Target: 3-isopropylmalate/(R)-2-methylmalate dehydratase small subunit, from Bacillota.

Target sequence: MEFKGKVYKYGKNVDTDVIIPARCLTTKVESELAKHCMEDIDSEFASTVEDGDIIMGDTNFGCGSSREQAVIAIRGSKVRLVAAKSFARIFYRNCVNNGICPLEIGDDLYDRINHKDVVSFNITTGKCRNHTTGEDLAFEPMTGRVLELLQDGGIIESVRKEMAEKA

Starting minibinder: MTEIEKKFIEGLAEARKETTKEGYIDALNELILEWLERLKKLEKNEEDEEVMKQADEAFQHILILAVDRDKVIKQ

Modelled complex:
């Protein structure tokens, strides 16, 4: 399972208020939430993000108050991979539930990818290529039940697909 | 045995009463939706570590149900 796009690189403790401001929580509409994704730390994210682009963070990504809308905003931006050194517990689960890959990365990989670099991640093999610098990098591959469900588009979508096919 | 674990075992036992493949898949999907709702409710108490441990268990149960459903689909 491979992801490729521009990397939007952020630091430590990117909390759910940063990902989706509290003032935007009056809706759960994905396209409306996406308009404000990352708005408080990167005013250019929502207007420049493209399908398949990647969010990258340092430690404790998705900390603070738990909000499913944070992950819905990321999904609405057409991002499918969030790579970080570590994730807040509830944010990680919300990612898997909603079909966003929460990939753990090491210090070396984080340090060798710059904001807006074009990067590919193969989460099955643990191979990463920085297409902007020409470097080949590595990370711990994703395995097991989480990988299988992300390949289905996440837990919620897998149920919806099965129920729609029944009809 | 925790209350969460007891409810999981009981729900799975009820789903296993289905006599058709399609009926079992439907029951597993209904269980997944039920457990997703339970997880969401538990996560509203994010500052309570004991409740967050229950949320971790609920998440693992959802993963098990979804993988088991997918195995049945492939049979």

All structures and binding outcomes here were computed rather than measured.

## Mutant 1

The binder received D26->K and R69->A. In helix 2, D26 had formed a salt bridge with target K166, and in helix 3, R69 had hydrogen-bonded to target S158. The mutant scored far below the start, which remained the working design. No reliable complex was predicted. Lysine may have repelled target K166 while alanine gave up the hydrogen bond, but the two effects could not be separated.

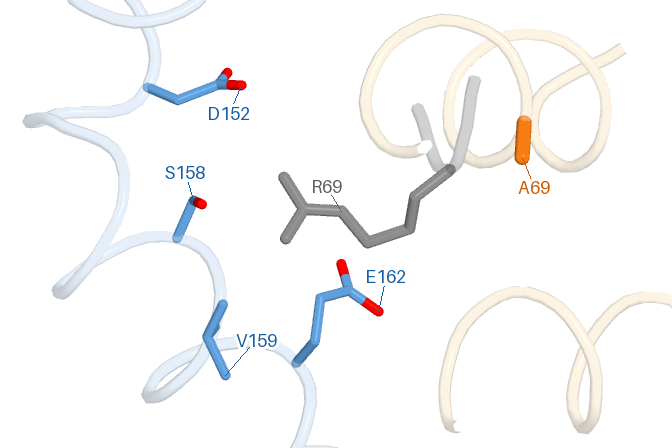
R69->A is overlaid on the earlier pose, with the old side chain gray, the new one orange, and target D152, S158, V159 and E162 blue. Here and below, any dashes link polar atoms that lie close in one sampled model; a bond that most other predictions lack is treated as absent in the text.

## Mutant 2

D26->Y and L36->Y put two tyrosines in helix 2. D26 had paired with target K166, and L36 had rested against target I155 and I156. Predicted affinity increased, making this the working design. Y26 lay against target M163 and K166, while Y36 contacted target N97 and I156 and hydrogen-bonded to target E68. Binder N29 also gained a hydrogen bond to target E162. Tyrosine plausibly suited these partly polar, partly hydrophobic patches, though neither change was tested alone.

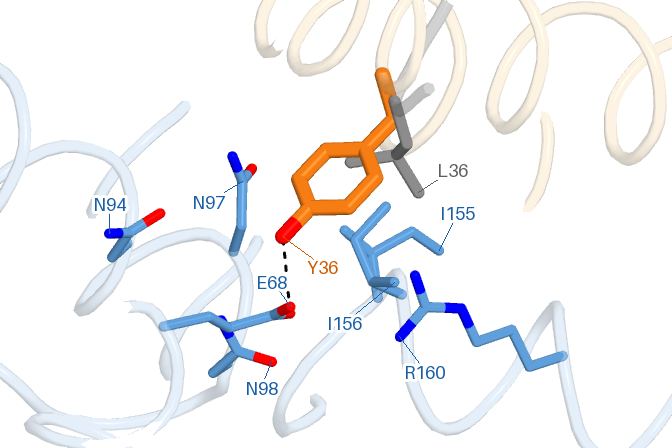
L36->Y is shown with target residues including E68, N97, I155 and I156.

## Mutant 3

L33->M replaced a helix 2 leucine touching target V159, and F59->M replaced a helix 3 ring seated against target Y92, R93, V96 and N97. The calculation strongly disfavored the pair, and it was dropped. The binder could not be placed with confidence, perhaps because flexible methionines reproduced the original shapes poorly.

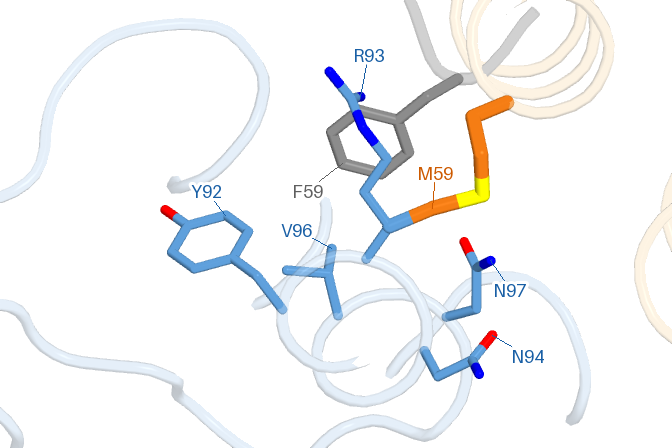
F59->M appears beside target Y92, R93, N94, V96 and N97.

## Mutant 4

E43->I in helix 2 came with M52->L, F59->H and A66->G in helix 3. E43 had formed a salt bridge with target R93, M52 had touched target R89, F59 had covered the patch around target V96, and A66 had met target L149 and I155. This mutant underperformed badly in silico and was discarded. It had no dependable pose. A lost charge pair, a more polar ring and a helix-loosening glycine were all possible causes.

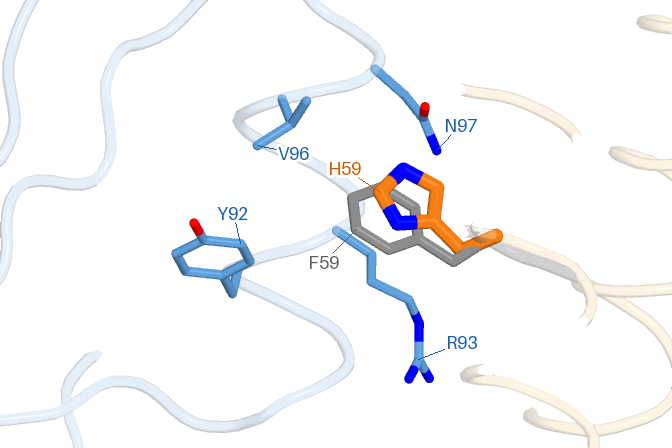
F59->H is overlaid on the earlier pose near target Y92, R93, V96 and N97.

## Mutant 5

The single change N29->V replaced a helix 2 residue that had contacted target V159 and M163 and hydrogen-bonded to target E162. Predicted affinity decreased sharply, so N29 stayed. The binding mode became uncertain. Valine's side chain could not supply that hydrogen bond, and its branching near the backbone may also have fitted poorly.

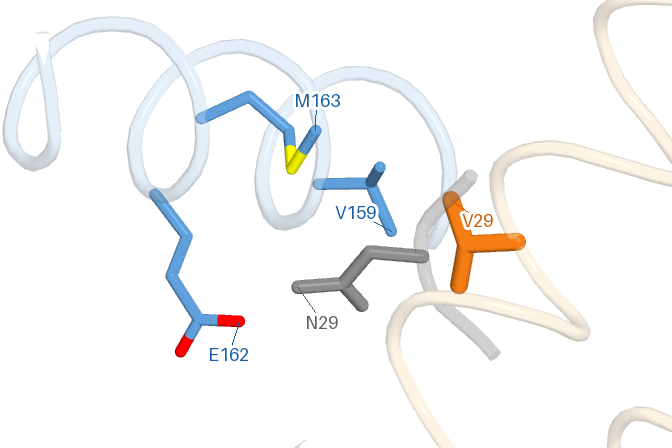
N29->V is superposed on the earlier pose with target V159, E162 and M163.

## Mutant 6

E46->Q, in the loop between helices 2 and 3, was paired with F59->V. E46 had touched target I90, and F59 had lain against target Y92, R93, V96 and N97. The pair scored far below the working design and was not kept. No convincing complex emerged. Valine was probably too short to replace the ring, although neutralizing the loop residue may have mattered too.

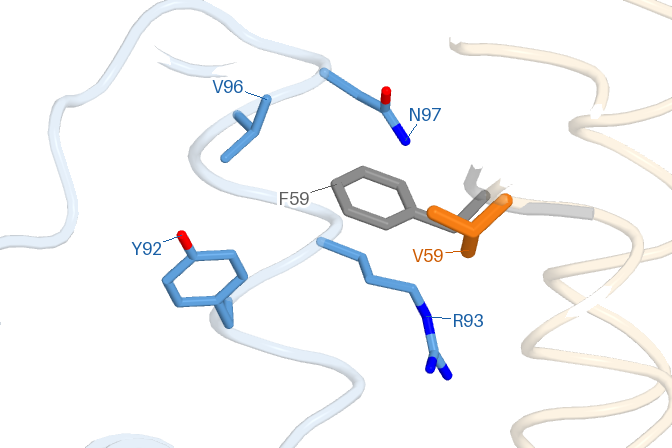
F59->V is laid onto the earlier pose beside target Y92, R93, V96 and N97.

## Mutant 7

I4->G removed a helix 1 side chain that had made no consistent contact with the target. The mutant outperformed the working design in silico and replaced it. G4 made no consistent contact either, so the interface did not explain the gain.

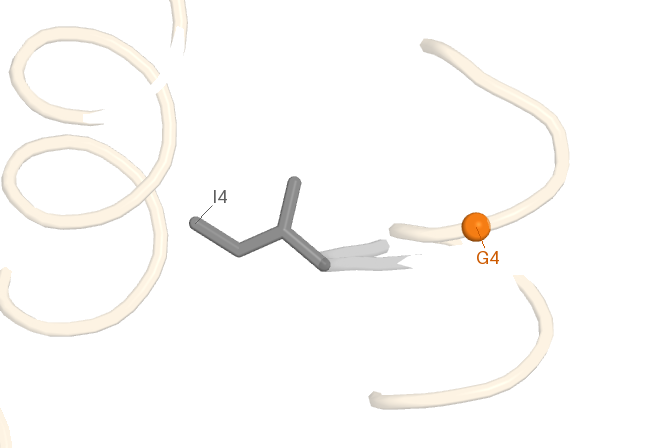
I4->G is shown with the two binders superposed and no target residue close enough to draw.

## Mutant 8

The changes were I9->E in helix 1, L33->M and K40->Y in helix 2, and K71->E in helix 3. I9 had grazed target R145, L33 had contacted target V159, K40 had lacked a regular partner, and K71 had brushed target E148. The set was heavily disfavored by the calculation and abandoned.

M33 reached target I156 and V159, Y40 only skimmed target S66, and neither glutamate held a contact. Binder Y26 lost target M163, although binder L63 and R69 gained contacts. No cause stood out, but E71 may have been repelled by target E148, or E9 may have disturbed the binder's own packing.

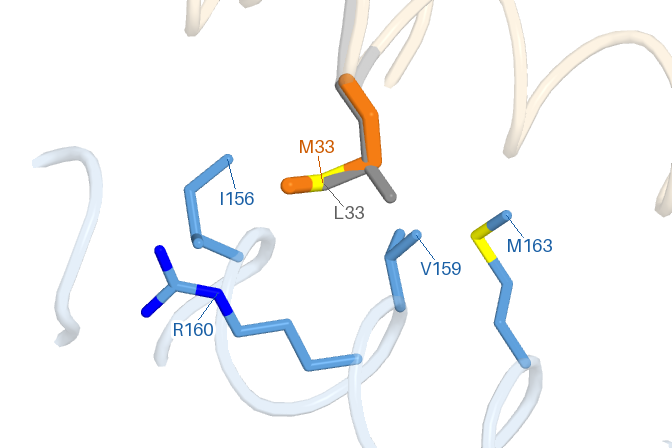
L33->M is drawn with target I156, V159, R160 and M163.

## Mutant 9

N29->R and F59->I were made together. N29 had hydrogen-bonded to target E162 beside target V159 and M163, and F59 had contacted target R93, V96 and N97. A large decrease in predicted affinity left the working design unchanged. The mutant's placement was unresolved. Arginine could in principle have paired with target E162 but may have been too long, and isoleucine lacked the ring's flat face.

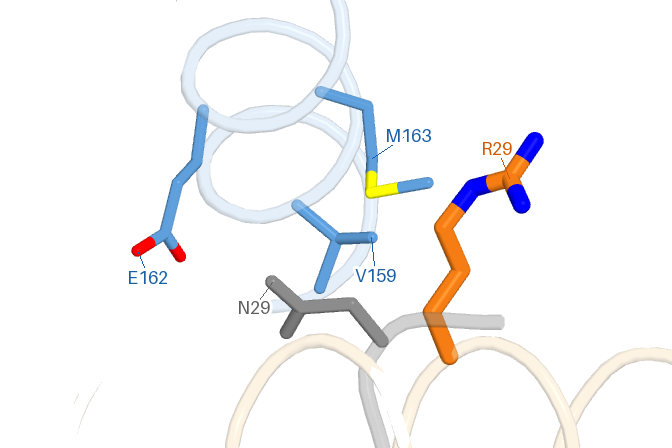
N29->R is overlaid on the earlier pose near target V159, E162 and M163.

## Mutant 10

D70->N and K74->R altered the end of helix 3. D70 had sat close to the like charge of target D152, with which K74 had formed a salt bridge. The calculation favored this mutant, and both changes were carried forward. N70 touched and hydrogen-bonded to target D152, and R74 kept the salt bridge. Elsewhere, binder L33 gained target M163, while binder D56 lost its bridge to target R89. Turning repulsion into a hydrogen bond was a likely benefit, though it was not isolated.

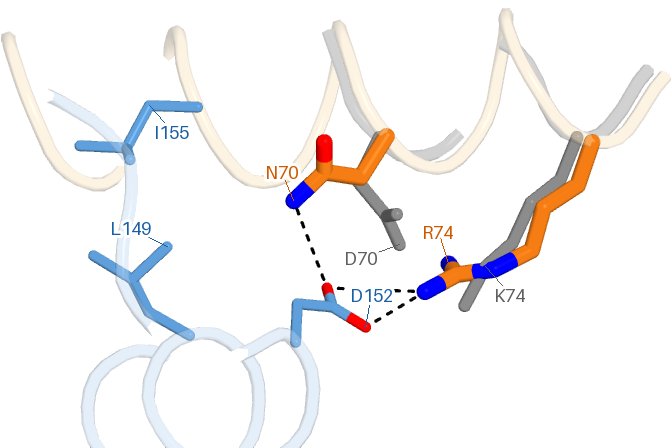
D70->N and K74->R appear with target L149, D152 and I155.

## Mutant 11

Tyrosines entered helices 2 and 3 through E43->Y, A55->Y, F59->Y and Q60->Y. E43 had paired with target R93, and F59 had contacted target R93, V96 and N97. A55 and Q60 had only grazed target R93 and R145, respectively. The mutant underperformed by a wide margin in silico and was set aside.

Y55 settled against target I90 and R93, but Y43 held no contact, Y59 kept only target R93, and Y60 merely brushed that arginine. The salt bridges from binder positions 43 and 46 to target R93 both vanished, suggesting that aromatic bulk was a poor substitute for charge pairing.

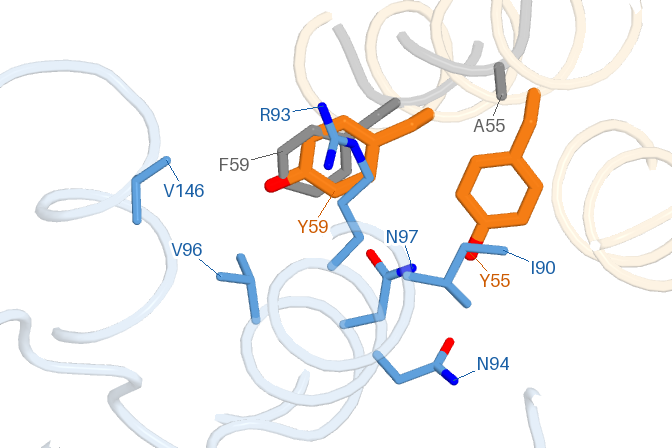
F59->Y and A55->Y are shown among target residues including I90, R93, V96 and N97.

## Mutant 12

L39->M changed a helix 2 residue lying against target R93, and N70->Y replaced the amide bonded to target D152. Predicted affinity decreased steeply, and neither change was retained. The prediction gave no trustworthy pose. Tyrosine may have been too large to preserve the hydrogen bond, but the methionine could also have contributed.

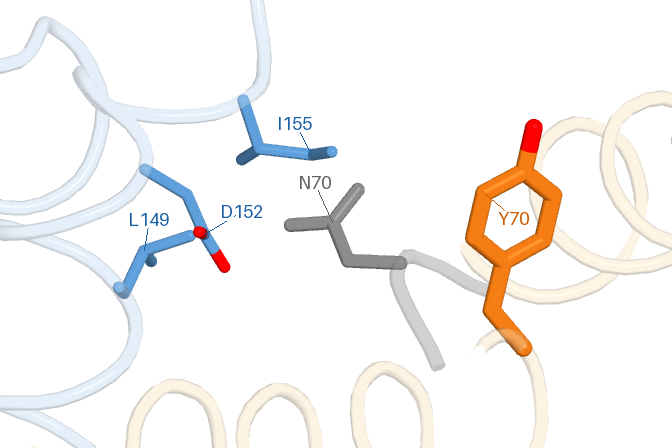
N70->Y is superposed on the earlier pose with target L149, D152 and I155.

## Mutant 13

V72->T changed a helix 3 residue with no persistent target contact. It scored far below the working design, so valine stayed. The complex could not be modelled reliably, and the contacts offered no explanation. One possibility was that the hydroxyl upset packing within the binder.

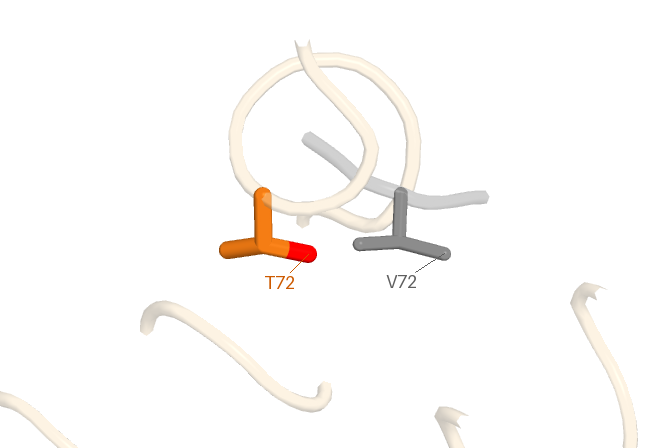
V72->T is overlaid on the earlier pose, with no target residue near enough to draw.

## Mutant 14

Helix 3 received A66->E and R69->V. A66 had met target L149 and I155, while R69 had lain along target I155 and V159 and formed a salt bridge with target E162. Strongly disfavored by the calculation, the pair was dropped. No clear binding mode remained. Glutamate probably brought charge into a tight hydrophobic spot, and valine had neither arginine's reach nor its charge.

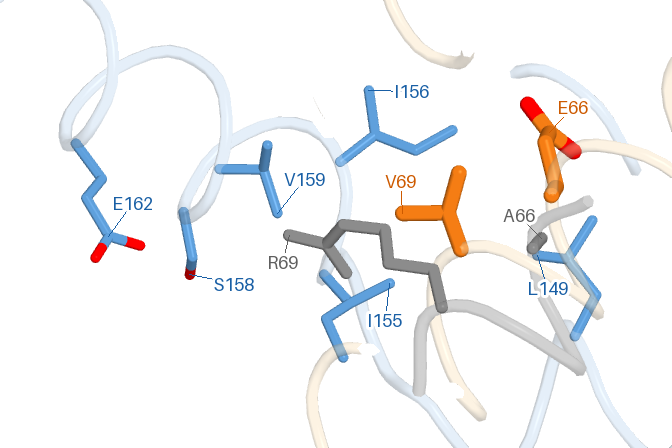
A66->E and R69->V are laid onto the earlier pose near target residues including L149, I155, V159 and E162.

## Mutant 15

A66->F alone enlarged the side chain facing target L149 and I155. In silico, the mutant greatly underperformed the working design, and alanine was kept. F66 retained both contacts and added target D152 and G154. However, binder Y36 lost its packing against target E68, binder F59 lost target N97, and binder E46 lost its bridge to target R93. The ring may have wedged the binder out of position, at a cost that new contacts from binder E46 and D56 did not offset.

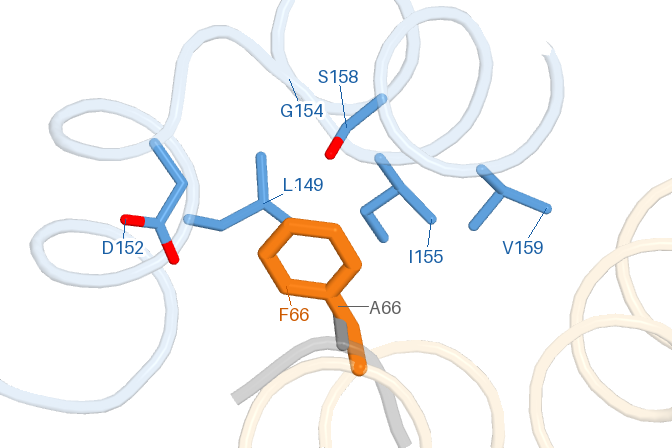
A66->F is drawn with target residues including L149, D152, G154 and I155.

## Mutant 16

T2->S near the N terminus, E10->A in helix 1 and R38->E in helix 2 accompanied K71->R in helix 3. The first three positions had lacked stable target contacts, and K71 had only brushed target E148. The mutant scored above the working design and took its place. R71 formed a salt bridge with target E148, as did binder R74, while the other changed residues still held no contacts. Better charge pairing was a plausible reason, though indirect effects of the other changes could not be excluded.

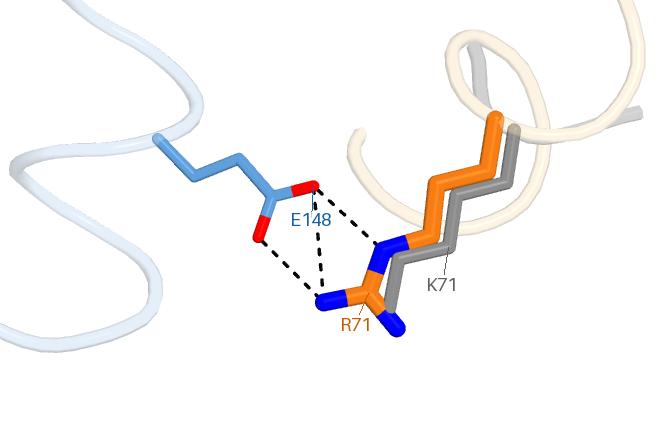
K71->R is shown beside target E148.

## The resulting design

Mutant 16 was the best overall and scored far above the start. It carried T2->S, I4->G, E10->A, D26->Y, L36->Y, R38->E, D70->N, K71->R and K74->R, and its interface was predicted with confidence.

Final sequence: MSEGEKKFIAGLAEARKETTKEGYIYALNELILEWYEELKKLEKNEEDEEVMKQADEAFQHILILAVDRNRVIRQ

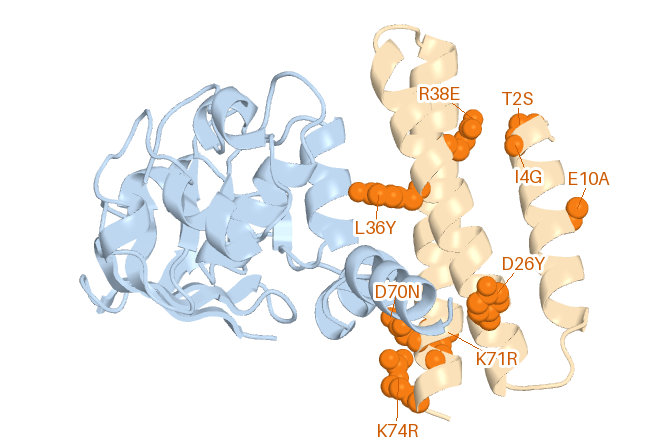
The final complex is shown with the target pale blue, the binder pale orange, and side chains that differ from the start as orange spheres.

The predictions favored a hydrophobic center with matched polar edges. On helix 2, this meant aliphatic I32 and L33 over target V159, the N29 amide bonded to target E162, and tyrosines at 26 and 36 facing target K166 and E68, respectively. On helix 3, it meant F59 against target Y92, R93, V96 and N97, and a small A66 against target L149 and I155. Every mutant replacing binder F59 scored far lower, although each carried other changes.

For charge, the favored designs set binder E43, E46 and D56 around target R93, binder R69 against target E162, and binder R71 and R74 at the acidic patch of target E148 and D152, with neutral binder N70 alongside.

The calculations argued against bulk at binder position 66 and valine at 29 and, less directly, against acids near that acidic patch or removing the partners of target R93. Positions without steady target contacts also mattered, with glycine favored over isoleucine at binder position 4 and valine strongly favored over threonine at 72.